Student: The target is a DUF4279 domain-containing protein from Paraburkholderia: MHSHQLAYASLTISGDDVEPSFWTRYFGVEPDICVRKREPFTTPSGRTSSVPGRTGVWGLRSKSIVSSDQLAPHLRYLIERLALPRHDLRQLVERIDARMRFFCYWSNDSGDRVPDVPEDINAMMESLGGSIEIDEYR

The starting nanobody, numbered sequentially along its chain, is: QVQLQESGGGLVQPGGSLRLSCAASGSISNLLYMGWYRQVPGKERELVATIFRSGITLFADSARGRFTISRGNAKNTVYLQMNNLKPEDTAVYYCWSHQGYGVGDETWGQGTQVTVSS

Folding the sequences together gives this model.
Amino acid sequence: MHSHQLAYASLTISGDDVEPSFWTRYFGVEPDICVRKREPFTTPSGRTSSVPGRTGVWGLRSKSIVSSDQLAPHLRYLIERLALPRHDLRQLVERIDARMRFFCYWSNDSGDRVPDVPEDINAMMESLGGSIEIDEYR
Amino acid sequence: QVQLQESGGGLVQPGGSLRLSCAASGSISNLLYMGWYRQVPGKERELVATIFRSGITLFADSARGRFTISRGNAKNTVYLQMNNLKPEDTAVYYCWSHQGYGVGDETWGQGTQVTVSS
């Protein structure tokens, strides 16, 4: 009996100047991922730690909401929930030097599954200055 | 708790200017950002401008190049300078602020009417 999905996705906006609550208000959607950047701390040796722990992140997940082993339904769910594209979005993300990304999980145990990212979604993300990253597991 | 007091709205002619003010009071030591949204009747509120504690400013496309946002010396007052106003800028303008990390830390002012007409 299988209890895990072979595909799912999330949309994230990440960066040192991401204030998650701003994006919650902007999208009008409660996030699944809500992290505010931690301040640097000083180590016992006197150095300022820059451990890449938490950067600011706002994110919404499709996992457990969309029941599909294909990426397209997950991506379209996220686009619909967030009303993408939005005309101001690109410049707002750029102004705070943040990154907007679809993170896609893709299981390919058989070796013959091909990630199904629709071309219109690719084009939309490019127009928004974002990217689509696929994490494939074989 | 944070309280927001808005002022500066009014009636102006196209091409005119207004300066909105928003003063924050109460438990304001942890304010993360302040800014402005506006609402035309029958439409959802939309972003106008935000100024973060870091000094970074954000503007909606409709405001860029015409509006500026700044803090007063005490940093508990925010100003929205609106230049070259157009009839489509007519709306209720709400001051908006956030402190802390939760949704419940959001505060809105009561709104001030801006009307641009000849």

Tutor: All structures and effects on binding here are computed predictions, presumably reasonable guesses, but not measurements.

Student: In the first round, does the binder's V103->H version bind better than the starting design?

Tutor: No, predicted binding declines sharply. V103, in CDR3, only grazes the target's T24 and E30, yet with histidine no reliable complex emerges. Such light contacts don't explain so large a loss. Valine stays.

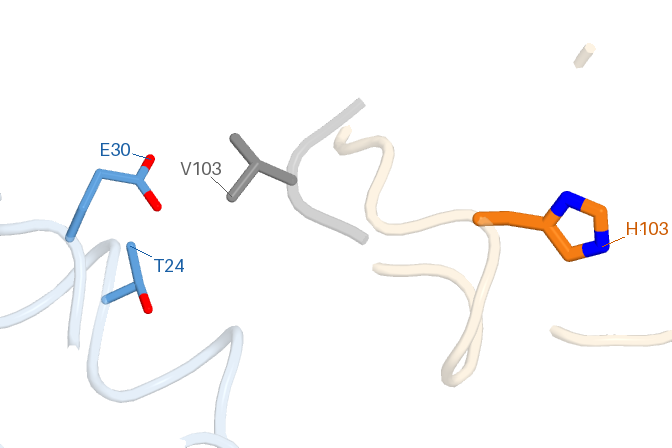
V103->H laid onto the earlier pose near target T24 and E30, with the old side chain gray, the new one orange and target residues blue. Each close-up shows one of several predicted models, with close polar atoms joined by dashes; a bond that most other predictions lack is treated as absent in the text.

Student: Is binding preserved, improved or reduced following L58->Y?

Tutor: Greatly reduced, by prediction, so leucine stays. L58, in CDR2, rests against the target's helical residues F22, L92, R95 and I96. The variant has no dependable placement, perhaps because this largely hydrophobic patch cannot accommodate a longer, rigid side chain with a polar tip.

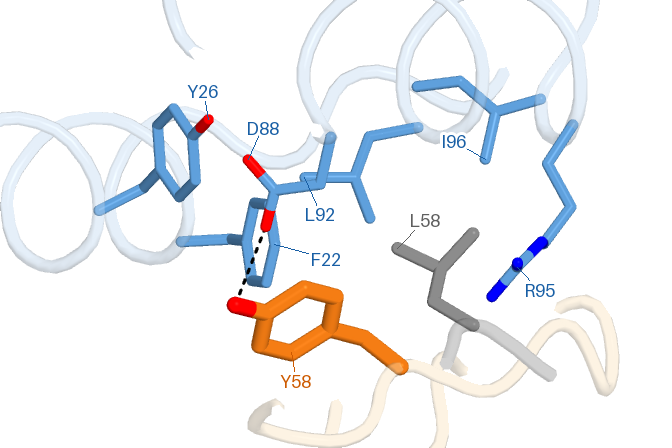
L58->Y among target F22, L92, R95 and I96.

Student: If we introduce T50->I/I56->E, should we expect the binder to improve?

Tutor: No, expect a steep decline. In CDR2, T50 touches target F22, and I56 lies against target D17 and R95. The variant cannot be placed with confidence and is dropped. Glutamate might be repelled by D17, but either substitution could be responsible.

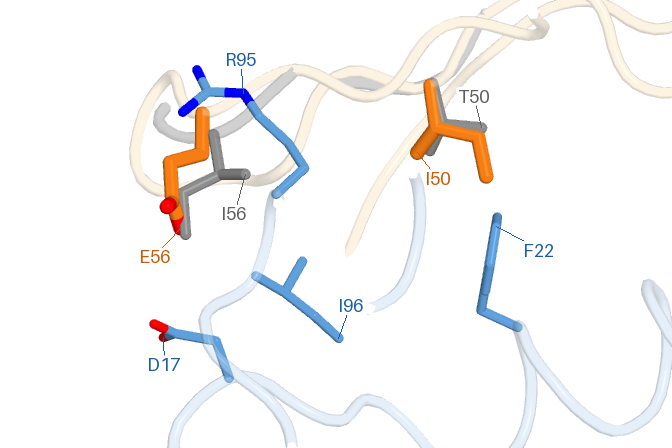
T50->I/I56->E laid onto the earlier pose, with target D17, F22, R95 and I96.

Student: Does I56->K improve binding?

Tutor: No, it makes predicted binding much worse, and isoleucine stays. Lysine could in principle pair with target D17, but it would also approach target R95, and no convincing complex forms. An uncharged side chain probably fits better between these opposite charges.

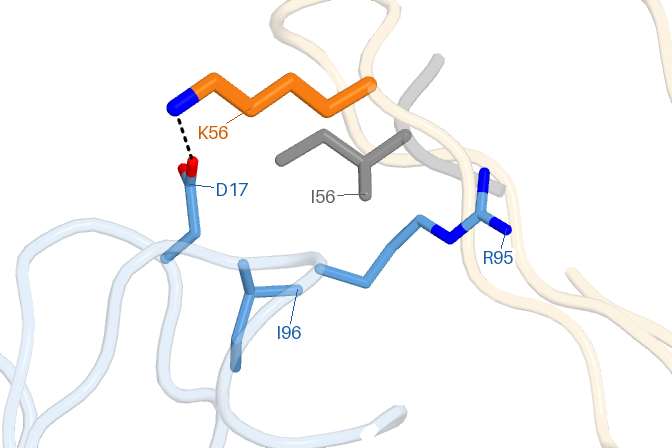
I56->K beside target D17, R95 and I96.

Student: Does the Y33->L variant represent an improvement?

Tutor: Yes, a predicted improvement, and it becomes the current lead. Y33, in CDR1, contacts target E19 and F22 and hydrogen-bonds to S21 and the F22 backbone. Leucine gives up those bonds but nestles against all three residues. Elsewhere, binder F52 gains contact with target I96, while binder W96 loses target F22. A compact nonpolar fit seems worth more here than tyrosine's hydrogen bonds.

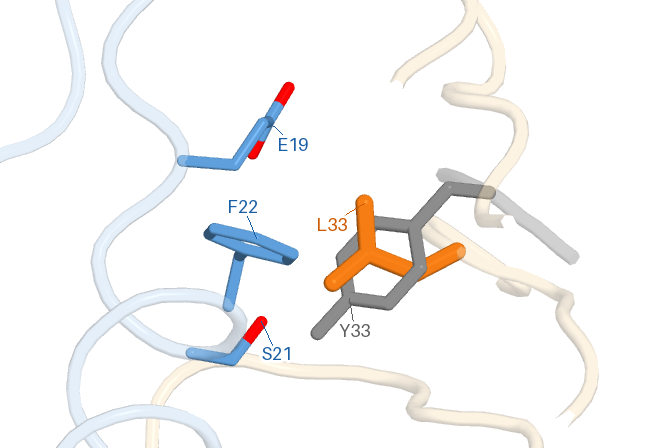
Y33->L with target E19, S21 and F22.

Student: Would Y101->S/D105->V make a stronger or a weaker candidate?

Tutor: Stronger, the prediction suggests, and both CDR3 substitutions join the current lead. Y101 touches target R36 and E39, hydrogen-bonding to the latter, whereas serine keeps only the R36 contact. Position 105 has no lasting contact before or after. The contacts don't account for the gain, and neither substitution can take the credit alone.

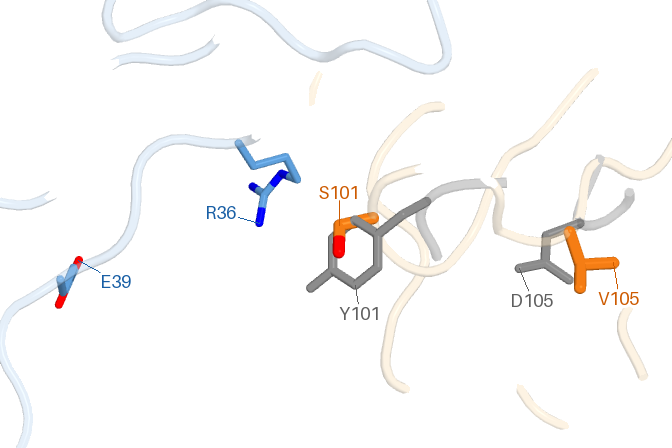
Y101->S/D105->V with target R36 and E39.

Student: Compared with the current lead, does R53->T/G102->S have improved binding?

Tutor: No, predicted binding is on a par, so neither is kept. Threonine removes a CDR2 positive charge near target R36 and makes no stable contact itself. Serine, in CDR3, reaches target C34, where glycine had no regular partner. Both look helpful, yet together they bring no clear benefit.

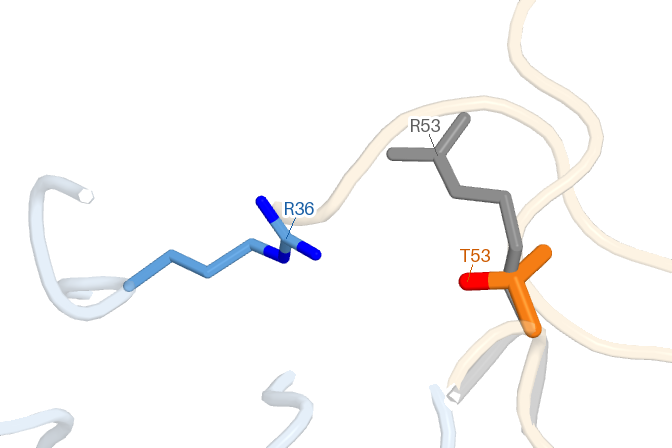
R53->T near target R36.

Student: Is binding preserved, improved or reduced following L33->F/V103->G?

Tutor: Sharply reduced in the prediction, with no trustworthy binding position, so the pair is dropped. L33 sits against target E19, S21 and F22, while V103 has no persistent contact in the current lead. Phenylalanine may restore tyrosine's bulk without its hydrogen bonds, though this round cannot separate the substitutions.

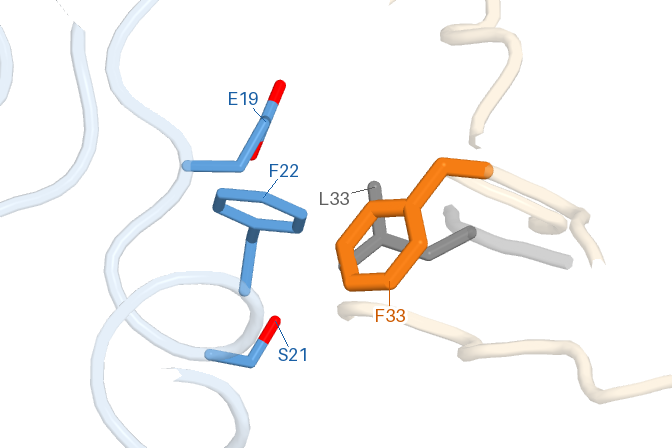
L33->F with target E19, S21 and F22.

Student: With L32->I/L58->P, should we expect an improvement?

Tutor: No, expect a large decline, and the current lead stands. L32, in CDR1, touches target R36, and L58 covers target F22, L92 and R95. The variant finds no reliable position. Proline could shrink that hydrophobic contact and distort the CDR2 backbone, although isoleucine may contribute too.

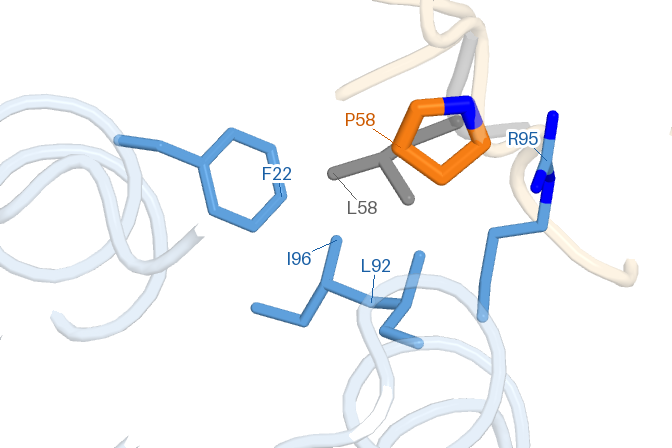
L58->P laid onto the earlier pose, with target F22, L92, R95 and I96.

Student: Does S101->G/E106->D improve binding?

Tutor: No, modelled binding is far worse, so neither stays. In CDR3, S101 touches target R36 and E106 forms a salt bridge with target R25. With both changed, the complex becomes uncertain. Aspartate keeps the charge but may be too short for the bridge, and glycine may loosen the loop.

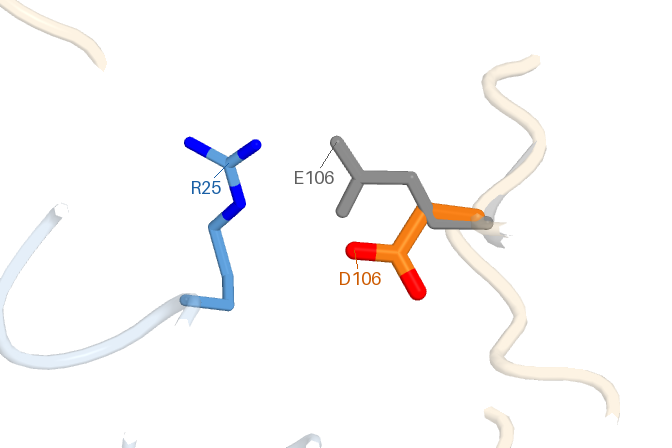
E106->D laid onto the earlier pose beside target R25.

Student: Does F52->K/G102->F represent an improvement?

Tutor: No, a major predicted regression, and it is discarded. F52, in CDR2, lies against target E19, F22 and I96, while G102 has no consistent contact. No credible complex remains. Lysine may put a charge where an aromatic face is needed, or phenylalanine may disturb CDR3.

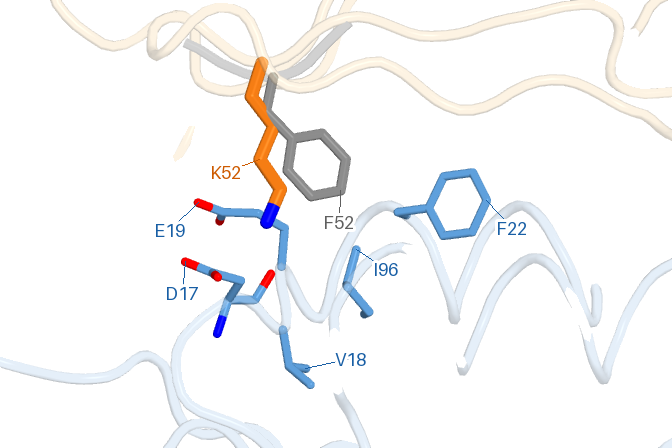
F52->K laid onto the earlier pose, with target E19, F22 and I96.

Student: Would F59->Y be a stronger or a weaker candidate?

Tutor: Neither; it is predicted to be equivalent, so phenylalanine stays. This CDR2 position hydrogen-bonds to target Q91 through its backbone in both versions, which probably explains why an added side-chain hydroxyl matters little.

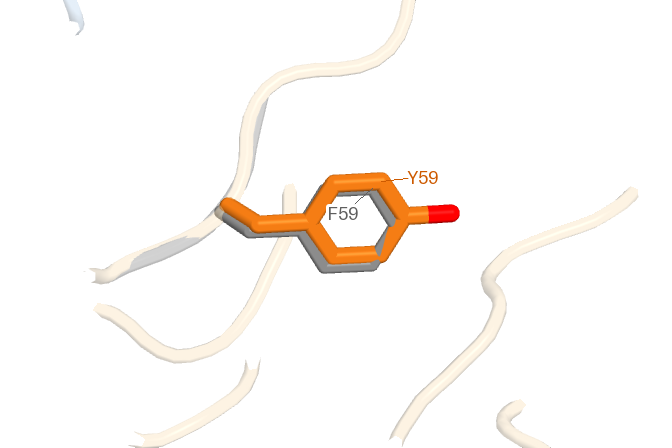
F59->Y, with no target residue close enough to be drawn.

Student: Against the current lead, does T57->E/W96->L have improved binding?

Tutor: Yes, predicted binding improves, and both are carried forward. Position 57, in CDR2, keeps its backbone hydrogen bond to target R95, and position 96, in CDR3, still leans on target R25. Binder D61 gains a backbone hydrogen bond to target D88, although their negative charges come close. Binder V103 gains target T24, and binder L33 loses target E19. The interface may be settling differently, but neither substitution is isolated.

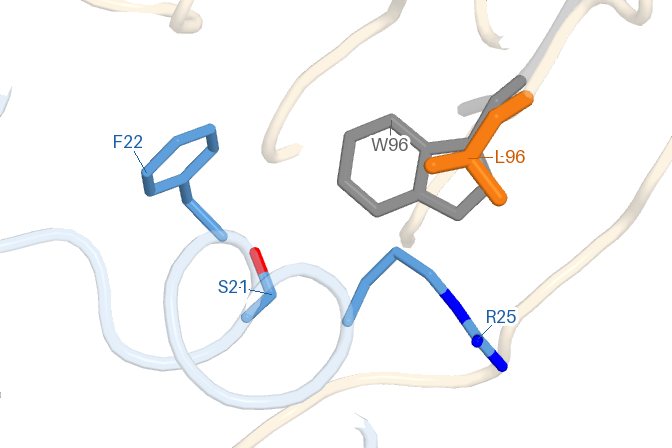
W96->L with target S21, F22 and R25.

Student: Is binding preserved, improved or reduced following E57->D/V103->M?

Tutor: Preserved, as modelled, so the current lead is unchanged. Aspartate keeps the backbone bond to target R95 and adds a salt bridge with it. Methionine keeps valine's contacts with target T24 and P31 and adds C34. Extra contacts need not make a better candidate.

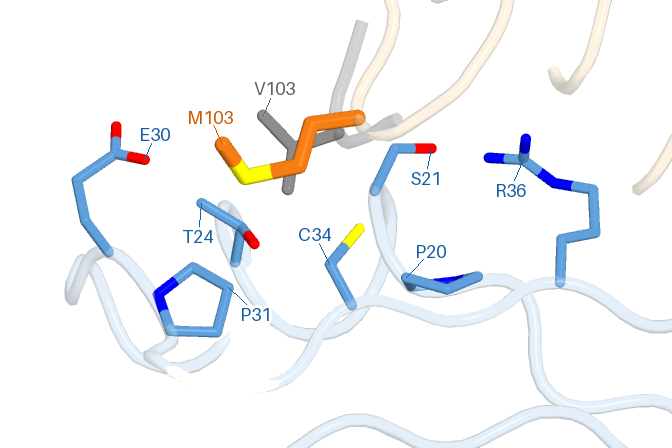
V103->M with target T24, P31 and C34.

Student: If we introduce F52->D/V103->I, should the binder improve?

Tutor: No, expect a severe decline, so neither is adopted. Position 52 loses target E19 and F22, and the binder sits differently, with residue 103 leaving target T24 and P31 for I79, D120, I121 and M124. Plausibly, aspartate both removes the aromatic packing and repels E19, though isoleucine's share is unknown.

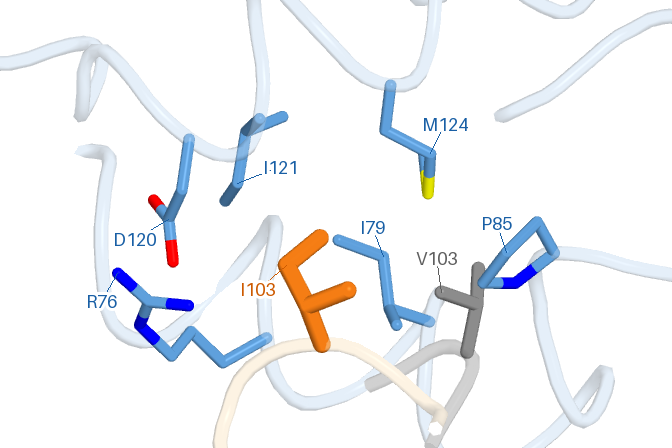
V103->I with the old binder laid onto the new pose, near target I79, D120, I121 and M124.

Student: Does V103->G alone improve binding?

Tutor: No, it is predicted to be roughly neutral, and valine stays. Glycine gives up the packing against target T24 and P31 and merely brushes S21 and C34, so that packing seems dispensable. This points to phenylalanine as the likelier problem in L33->F/V103->G, although that pair was made on an earlier lead.

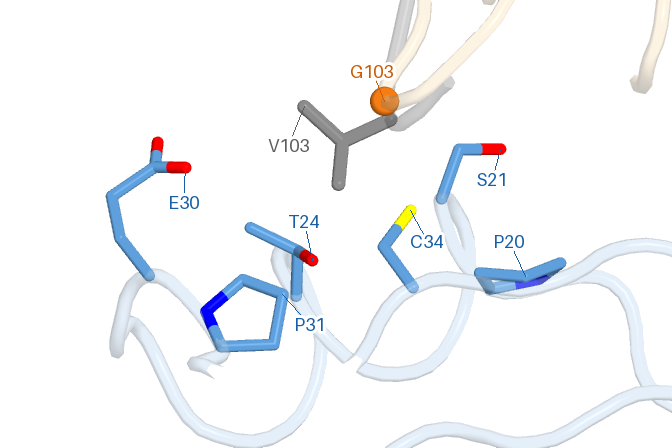
V103->G with target S21, T24, P31 and C34.

Student: Which design is best overall?

Tutor: The one carrying Y33->L/T57->E/W96->L/Y101->S/D105->V. It has a confidently modelled interface and is predicted to bind far better than the start: QVQLQESGGGLVQPGGSLRLSCAASGSISNLLLMGWYRQVPGKERELVATIFRSGIELFADSARGRFTISRGNAKNTVYLQMNNLKPEDTAVYYCLSHQGSGVGVETWGQGTQVTVSS

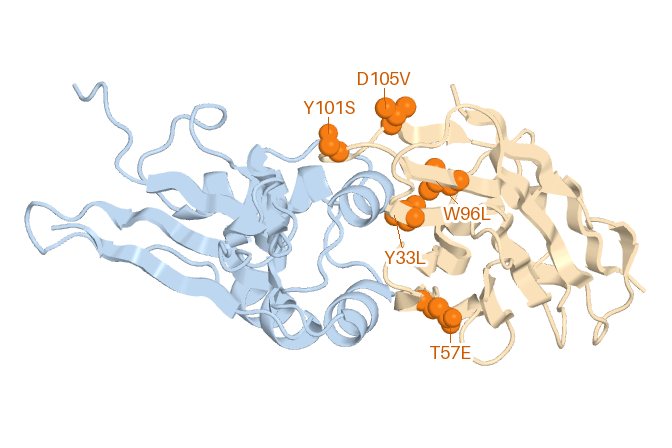
The whole final complex, with the target pale blue, the binder pale orange and side chains that differ from the start as orange spheres.

Student: What does this target want from a binder?

Tutor: The predictions favor a largely nonpolar cover over target F22, supplied by binder L33, L47, T50, F52 and L58, with L47 and L58 also reaching target L92. Leucine is preferred to tyrosine at 33 and 58, and an aromatic ring at 52 and an uncharged side chain at 56 appear worth keeping.

Target R25 is the other center, surrounded by binder Y37, L96 and W108 and paired with E106, where glutamate's reach may matter. Binder positions 57, 59 and 61 add backbone hydrogen bonds to target R95, Q91 and D88, and conservative changes at 57 and 59 seem tolerated.

The predictions disfavor lysine at binder position 56, tyrosine at 58 and histidine at 103, although 103 accepts glycine or methionine. Less certainly, since they come only in pairs, the substitutions to avoid include phenylalanine at 33, either charge at 52, glutamate at 56, proline at 58 and aspartate at 106.